# A nanobody at the surface of a HigA antitoxin

The surface covered by this nanobody is a patch of helices and connecting loops on a bacterial addiction module antidote protein of the HigA family. Leucines and aromatic residues make much of it hydrophobic, while charged side chains and exposed backbone offer polar partners.

Target sequence: MVDRYPSGKIHRPPTHPGAILREDTLPELGLSVTAFARGIHASRQSVHKILAEKKGITPEMALKIGKFLGNGPTLWLKMQQAYDLYRAERAIADELETIDACRGQ

Starting nanobody: QVQLVESGGGLVQAGGTLKLSCAASGSISRFVQMAWYRQAPGKQRELVASIFYNGFEEYADSVKGRFTISKDNAENTLYLRMNSLKPEDTAVYYCKATRFPPLTTTSYWGQGTQVTVSS

A model of the two together, with the target as the first chain:
């Protein structure tokens, strides 16, 4: 499914959820990468990649993080989706210009 | 909106034991984490121990095996049992409670209780 941005709106670059974990969540909770990885049953390498914004949060990872932090998976998945859509739109902008809406818009 | 009040600090000889308490004015079952921090004169505040709503515990390396964090949800109280105390454990100890509203983290701090360990 491809979401369509409203015409005429300026869309800020979305924050990668790894940045929230790195800059806000882990420091506020006083968690090292090692402790966080242990808490969510993930490898340290996987966590480092997410915090460096080199790896996205999958649905499975969102469930683990959301369970551990008590805030559920949806927040993490929505941030990741927004980030991915922003980057994808920029990456295929020229091609999108060539695709016409099927309903005569 | 939640008040935290520490007690149980004092002067103790090296090798001794203290138990710190942190009484909360409201239910502690809503916090994702509660923790003890400490700050020695001229040093930055550091995490000592934390306990999560699901029982996951974390300790600073310098206190592992000597300190134990626990909480009592019915009494709305966080504890720190400190065994084998050393002069380097001398600090003001602070209670902290953290909750996650949907988008932001909110933390509450106590006023601190002094722990002094004489050699």
């Amino acid at each position: 499914m491809v979401d369509r941005y409203p015409s005429g709106k300026i869309h800020r670059p979305p924050t990668h959820p790894g940045a929230i974990l790195r800059e806000d969540t882990l420091p506020e909770l006083g968690l090292s990468v090692t402790a966080f990885a242990r808490g969510i049953h993930a490898s340290r390498q996987s966590v480092h990649k997410i915090l460096a914004e080199k790896k996205g949060i999958t649905p499975e990872m969102a469930l683990k993080i959301g369970k551990f932090l008590g805030n559920g998976p949806t927040l993490w998945l929505k941030m990741q989706q927004a980030y991915d859509l922003y980057r994808a739109e920029r990456a295929i902008a020229d091609e999108l210009e060539t695709i016409d809406a099927c309903r005569g818009q | 909106q939640v008040q935290l009040v520490e007690s149980g600090g004092g002067l103790v000889q090296a090798g001794g034991t203290l138990k710190l308490s942190c009484a909360a004015s409201g239910s502690i079952s809503r916090f994702v984490q509660m923790a003890w921090y400490r700050q020695a004169p001229g040093k930055q505040r550091e995490l000592v121990a934390s306990i999560f709503y699901n029982g996951f515990e974390e300790y600073a390396d310098s206190v592992k095996g000597r300190f134990t964090i626990s909480k009592d949800n019915a009494e709305n109280t966080l504890y720190l049992r400190m065994n084998s105390l050393k002069p380097e454990d001398t600090a003001v100890y602070y209670c902290k409670a953290t909750r996650f509203p949907p988008l932001t983290t909110t933390s509450y701090w106590g006023q601190g209780t002094q722990v002094t360990v004489s050699s």

All structures and binding changes described here come from computational prediction, and none was measured experimentally. Residues are numbered sequentially along each chain, without an antibody numbering scheme. Every mutation is in the nanobody, and each design is built on and compared with the current lead, initially the starting sequence.

## Around the target's L29 and L69

The first design makes the mutation T98→V in CDR3, where threonine rests against the target's L29. Predicted binding is essentially unchanged, and threonine stays. Valine touches the same leucine and has nearly the same shape, which suggests that the hydroxyl contributes little.

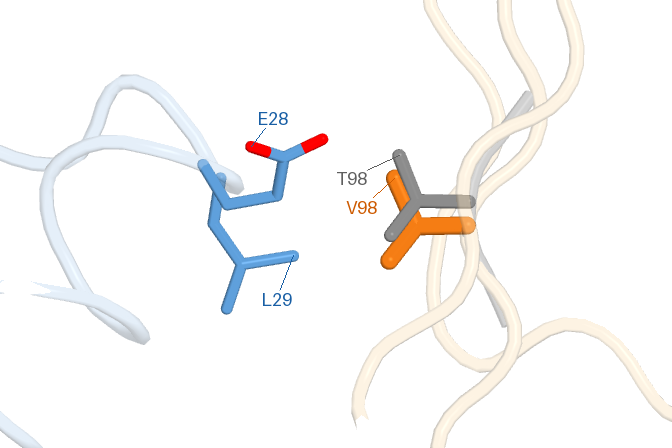
T98→V beside target E28 and L29, with the old side chain in gray, the new one in orange and target residues in blue. Here and below, any dashes link polar atoms that lie close in one sampled model; the text goes by what most predictions agree on, which may be fewer bonds.

In CDR1, V32→E replaces a valine that lies against the target's L69. The mutation is predicted to weaken binding and is dropped. The model cannot place this variant reliably, but the cost of bringing a carboxylate out of water and against a leucine is a plausible cause.

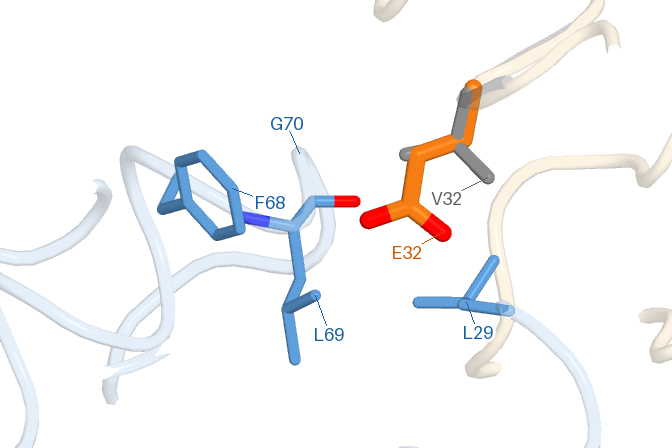
V32→E laid onto the earlier design's pose, near target L29, F68, L69 and G70.

F100→K and S107→N change CDR3 together. The phenylalanine contacts target T25, L29, L69 and N71, and the serine hydrogen-bonds to target E28. The calculation disfavors the pair, so the lead stands. No dependable pose emerges. Lysine may be a poor substitute for a ring among leucines, although its effect cannot be separated from that of the asparagine.

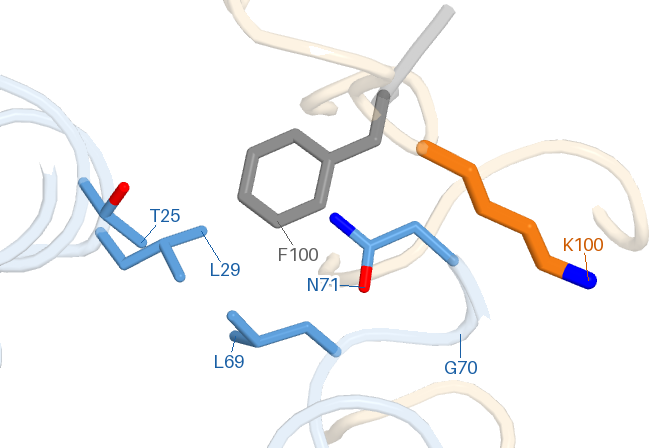
F100→K among target T25, L29, L69, G70 and N71.

Q33→W alters a CDR1 glutamine that both leans on the target's L29 and hydrogen-bonds to its backbone. Predicted binding is reduced, and glutamine is retained. The variant's placement is uncertain, but a rigid indole is unlikely to reproduce the hydrogen bond of a slender, flexible amide.

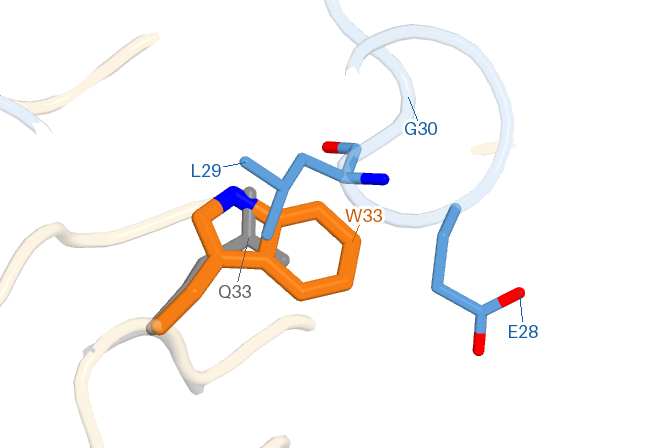
Q33→W laid onto the earlier design's pose, beside target E28, L29 and G30.

Another design combines Q33→I with S107→G, changing the residues that bond to the target's L29 backbone and to its E28. This combination is predicted to weaken binding and is set aside. Its contacts cannot be read with confidence. Neither replacement has a side chain able to form a hydrogen bond, so the loss could arise at either site.

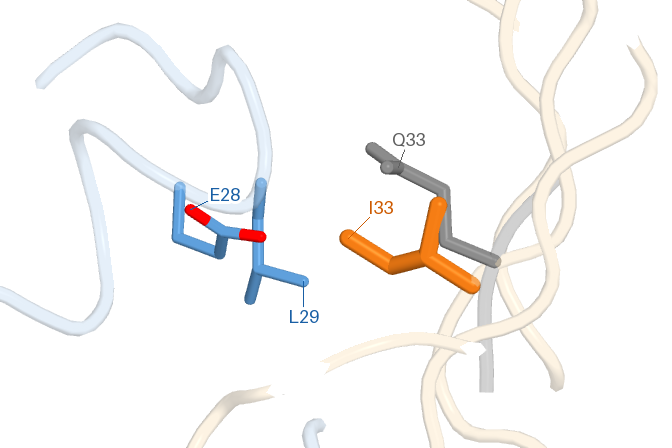
Q33→I next to target E28 and L29.

## CDR2 and the target's R38

E57→W in CDR2 is paired with S107→Q. The glutamate uses its backbone to hydrogen-bond to target R38, while the serine engages target E28. Predicted binding falls, and neither mutation is kept. The model offers no trustworthy geometry to explain this. A backbone bond could survive a side-chain swap, so the bulk of tryptophan, the lost negative charge and the extra length of glutamine all remain candidates.

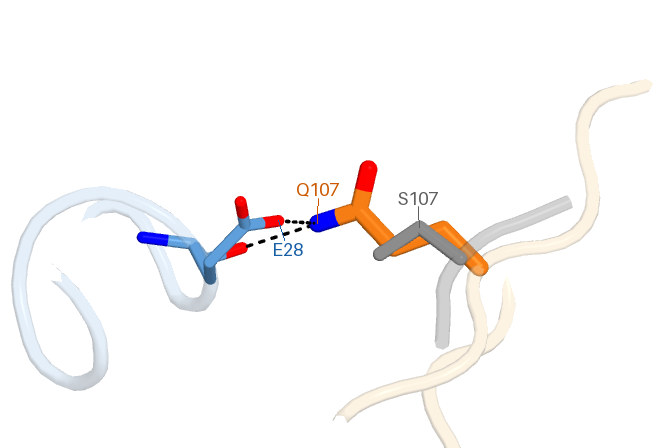
S107→Q with the target's E28.

The neighboring F56 spreads its ring over target R38, G39 and F68. On its own, F56→L is disfavored by the calculation, and the ring stays. Although the new contacts are unresolved, the result suggests that hydrophobicity alone is insufficient here. A flat aromatic face can cover a glycine and meet another ring in ways that a branched side chain cannot.

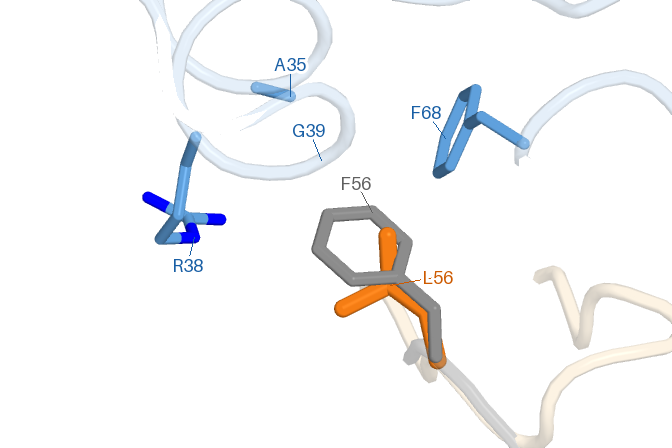
F56→L facing target A35, R38, G39 and F68.

F56→Q puts an amide in place of that same ring, accompanied by S107→N at the contact with target E28. Predicted binding is reduced, leaving the lead as it was. The complex is not modelled with any certainty. A need for aromatic packing would fit both replacements of F56, though the asparagine may share responsibility here.

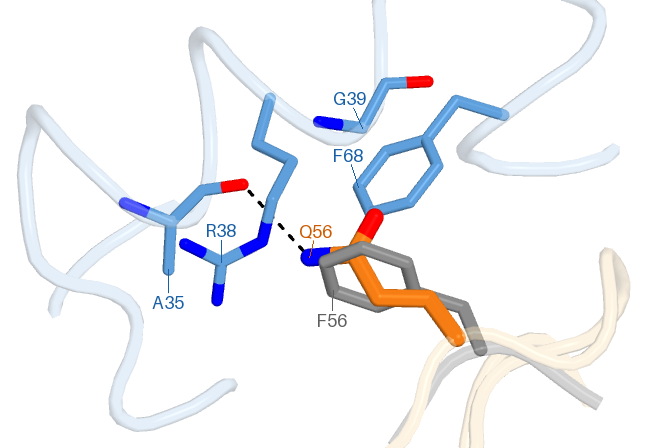
F56→Q with target A35, R38, G39 and F68.

## CDR3 and the target's G70–N71 loop

Two CDR3 mutations, P102→G and T105→L, come together. The proline only grazes target L75, and the threonine sits against target E28. The pair is predicted to strengthen binding and becomes the current lead.

The backbone of G102 now hydrogen-bonds to target N71, L105 keeps the contact with target E28, and the nanobody's unchanged L103 gains a contact with target W76. Exchanging a constrained proline for glycine may let the loop settle closer, while leucine offers more nonpolar surface. Neither mutation is tested alone, so the credit belongs to the pair.

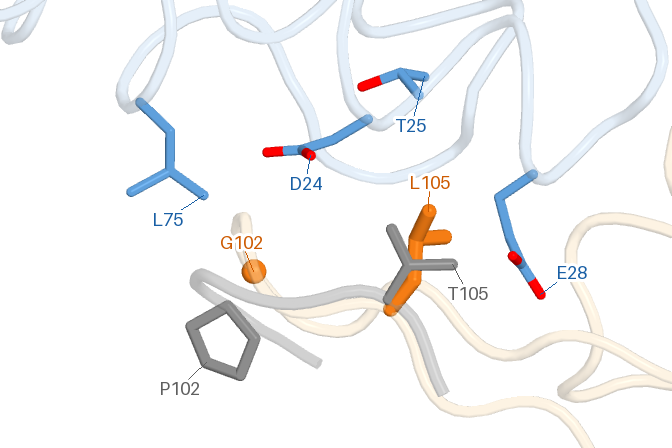
T105→L and P102→G with target D24, T25, E28 and L75.

On this lead, Y53→F is combined with F100→D. The CDR2 tyrosine hydrogen-bonds to the backbone of target K67 and lies on target G70, while F100 now touches target T25, L69, N71 and W76. The calculation disfavors the design, and it is discarded. No reliable arrangement is found. Removing the tyrosine hydroxyl may cost a hydrogen bond, and aspartate would bring charge into a largely nonpolar site.

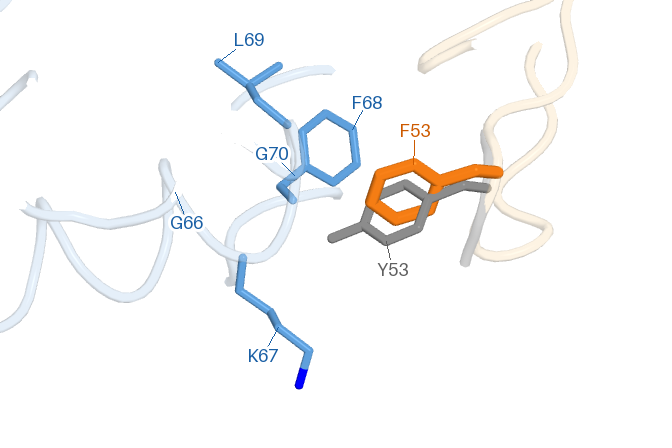
Y53→F along the target segment from G66 to G70.

V32→L enlarges the CDR1 valine that meets target L69. Predicted binding stays about the same, and the lead keeps valine. Leucine reaches target L29 as well as L69, and the nanobody's Y53 gains a hydrogen bond to the backbone of target G70. The site seems to accept extra hydrocarbon more readily than charge, though the added contacts bring no evident benefit.

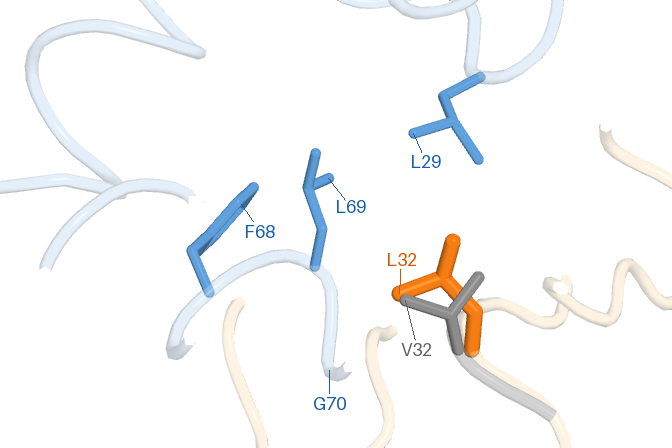
V32→L near target L29, F68, L69 and G70.

T98→W and L103→Q change the threonine beside target L29 and a CDR3 leucine that nestles against target L75, W76 and M79. Predicted binding drops sharply, and both are rejected. The model does not settle on a credible complex. Tryptophan may crowd a position where the small valine is tolerated, and glutamine may be too polar for the patch that leucine covers.

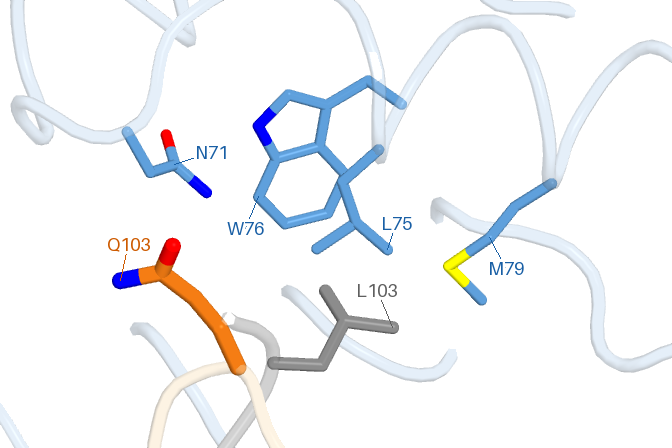
L103→Q beside target N71, L75, W76 and M79.

The single mutation F100→I replaces the ring that contacts target T25, L69, N71 and W76. Predicted binding is improved, making this design the current lead. Isoleucine retains only the contacts with target L69 and N71, but the nanobody's Y53 gains a bond to the backbone of target G70, and its L105 reaches target L29. A smaller side chain that remains nonpolar, unlike lysine or aspartate, may allow the surrounding loops to seat better.

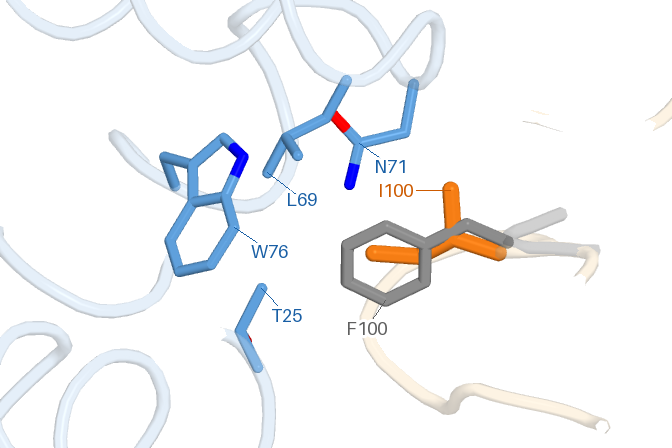
F100→I among target T25, L69, N71 and W76.

## The CDR2 face and the patch around target W76

V32→L returns at the contact with target L69, this time with E58→N. The CDR2 glutamate rests on target A35 and forms a salt bridge with target R38. Together the mutations are predicted to weaken binding, and the lead is unchanged.

L32 again touches target L29 and L69, while N58 trades the salt bridge for a hydrogen bond to the backbone of target G30. The nanobody's Y53 loses its hold on target G70, and its L105 leaves target L29. Because V32→L is neutral in an earlier lead, the lost charge pair is the likelier cause, although leucine could behave differently alongside I100.

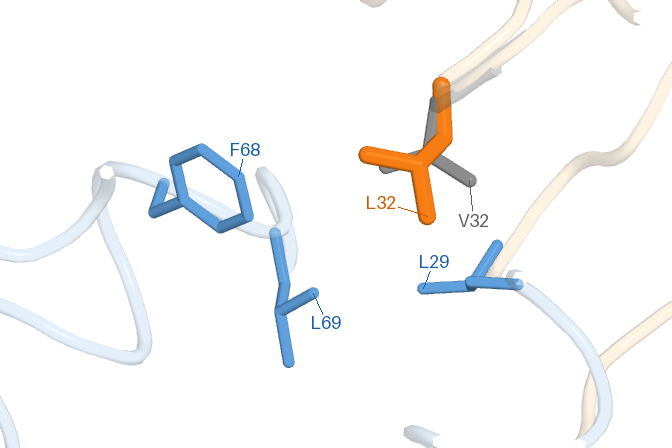
V32→L with target L29, F68 and L69.

N54→W changes a CDR2 asparagine that makes only glancing contact with target F68. The calculation strongly disfavors it, and it is not adopted. With no secure pose to inspect, one possible reading is that the space beside the target is too tight for an indole.

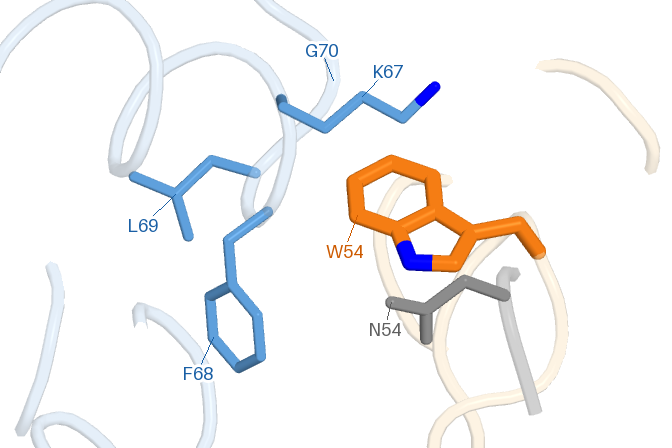
N54→W near target K67, F68, L69 and G70.

N54→L changes the same lightly engaged asparagine, while L103→M replaces the leucine on target L75, W76 and M79. This design is favored by the calculation and takes over as the current lead. L54 lies against target K67, and M103 keeps the leucine's partners while extending to target I20. Leucine may suit the hydrocarbon stem of the lysine without the bulk of tryptophan, and flexible methionine can follow an uneven surface. This comparison alone cannot tell which matters.

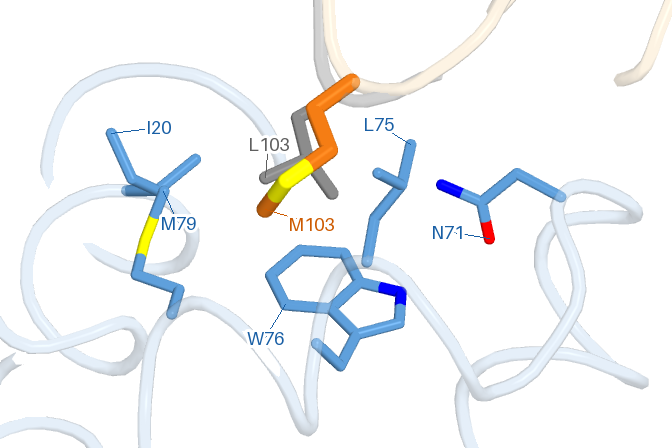
L103→M with target I20, N71, L75, W76 and M79.

The reversal M103→L removes the methionine that spans target I20, L75, W76 and M79, leaving the nanobody's L54 in place. Predicted binding is about level, so the lead keeps methionine. Leucine gives up only the contact with target I20. That contact appears dispensable, which points to N54→L as the main source of the preceding gain.

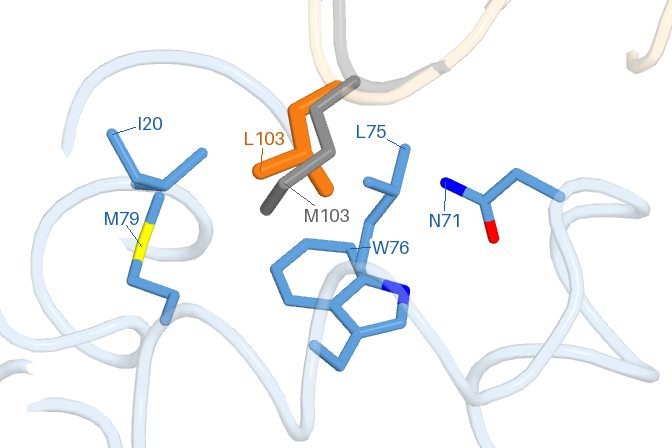
M103→L beside target I20, N71, L75, W76 and M79.

The same M103→L mutation on that hydrophobic patch is now joined by Y53→R. In the lead, the tyrosine lies on target G70 and hydrogen-bonds to the backbone of both target K67 and G70. Predicted binding is greatly reduced, and the design is dropped.

Arginine keeps the bond to target K67 but loses both interactions with target G70. L103 again falls short of target I20, and L105 picks up target D24. Since M103→L alone makes little difference, arginine is the probable cause, perhaps because it cannot reproduce the fit of a ring against the glycine.

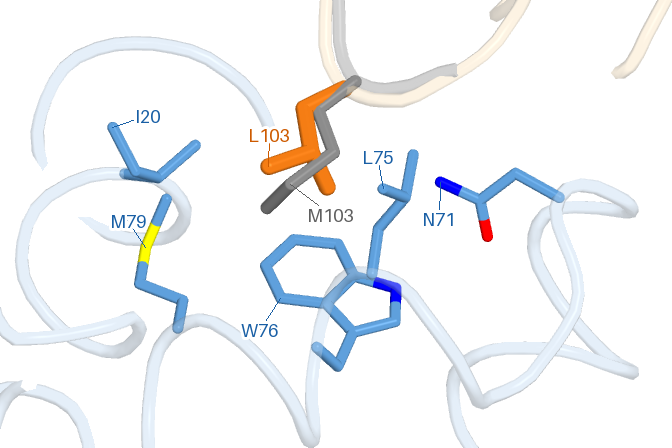
M103→L in the double mutant, with target I20, N71, L75, W76 and M79.

F52→I and L105→R act on two residues that share the target's L29. The CDR2 phenylalanine also touches target L31 and F68, and the CDR3 leucine also touches target T25 and E28. The pair is predicted to weaken binding severely and is not kept. Its pose is too uncertain to show whether arginine finds a nearby carboxylate. Either mutation could disrupt the nonpolar cover over the target's leucine.

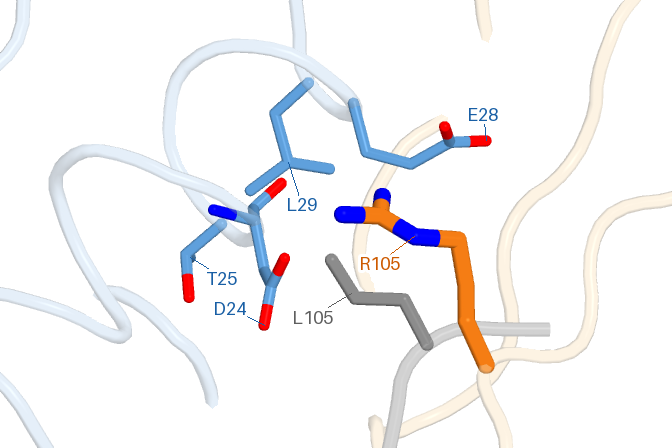
L105→R laid onto the earlier design's pose, near target D24, T25, E28 and L29.

## The interface as a whole

The best design carries N54→L, F100→I, P102→G, L103→M and T105→L. Its predicted binding is much better than that of the starting nanobody, and its interface is modelled with confidence.

Final nanobody: QVQLVESGGGLVQAGGTLKLSCAASGSISRFVQMAWYRQAPGKQRELVASIFYLGFEEYADSVKGRFTISKDNAENTLYLRMNSLKPEDTAVYYCKATRIPGMTLTSYWGQGTQVTVSS

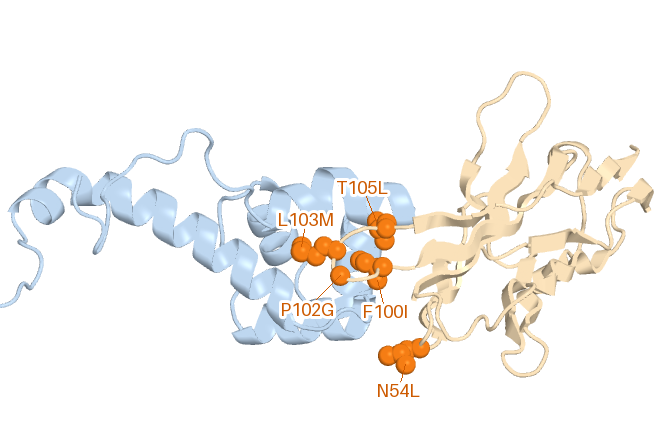
The whole final complex, with the target in pale blue, the nanobody in pale orange and the side chains that differ from the start as orange spheres.

The predictions favor a binder that covers the target's L29 and L69 with closely fitted, mostly nonpolar side chains. Valine or leucine serves at nanobody position 32, threonine or valine at 98, and isoleucine is preferred to phenylalanine at 100. Further along CDR3, glycine at 102 and leucine at 105 are favored as a pair, and either leucine or methionine at 103 covers the patch around target W76.

In CDR2, the calculation favors keeping the rings of Y53 and F56, with less direct evidence for F52, and placing leucine at 54 against target K67. The favored designs also preserve their polar anchors: Q33 and Y53 bond to the target's backbone, E58 pairs with target R38, and K96 and S107 engage target E28. Of these anchors, K96 is never varied and S107 is never varied alone, so their individual importance remains open.

The predictions argue against glutamate at 32 and tryptophan at 33 or 54. Less directly, the paired mutations caution against great bulk at 98, a polar side chain at 103, and charge at 100 or 105. Extra contacts do not by themselves improve predicted binding on this surface, where the favored side chains are moderate in size and leave the neighboring rings and hydrogen bonds in place.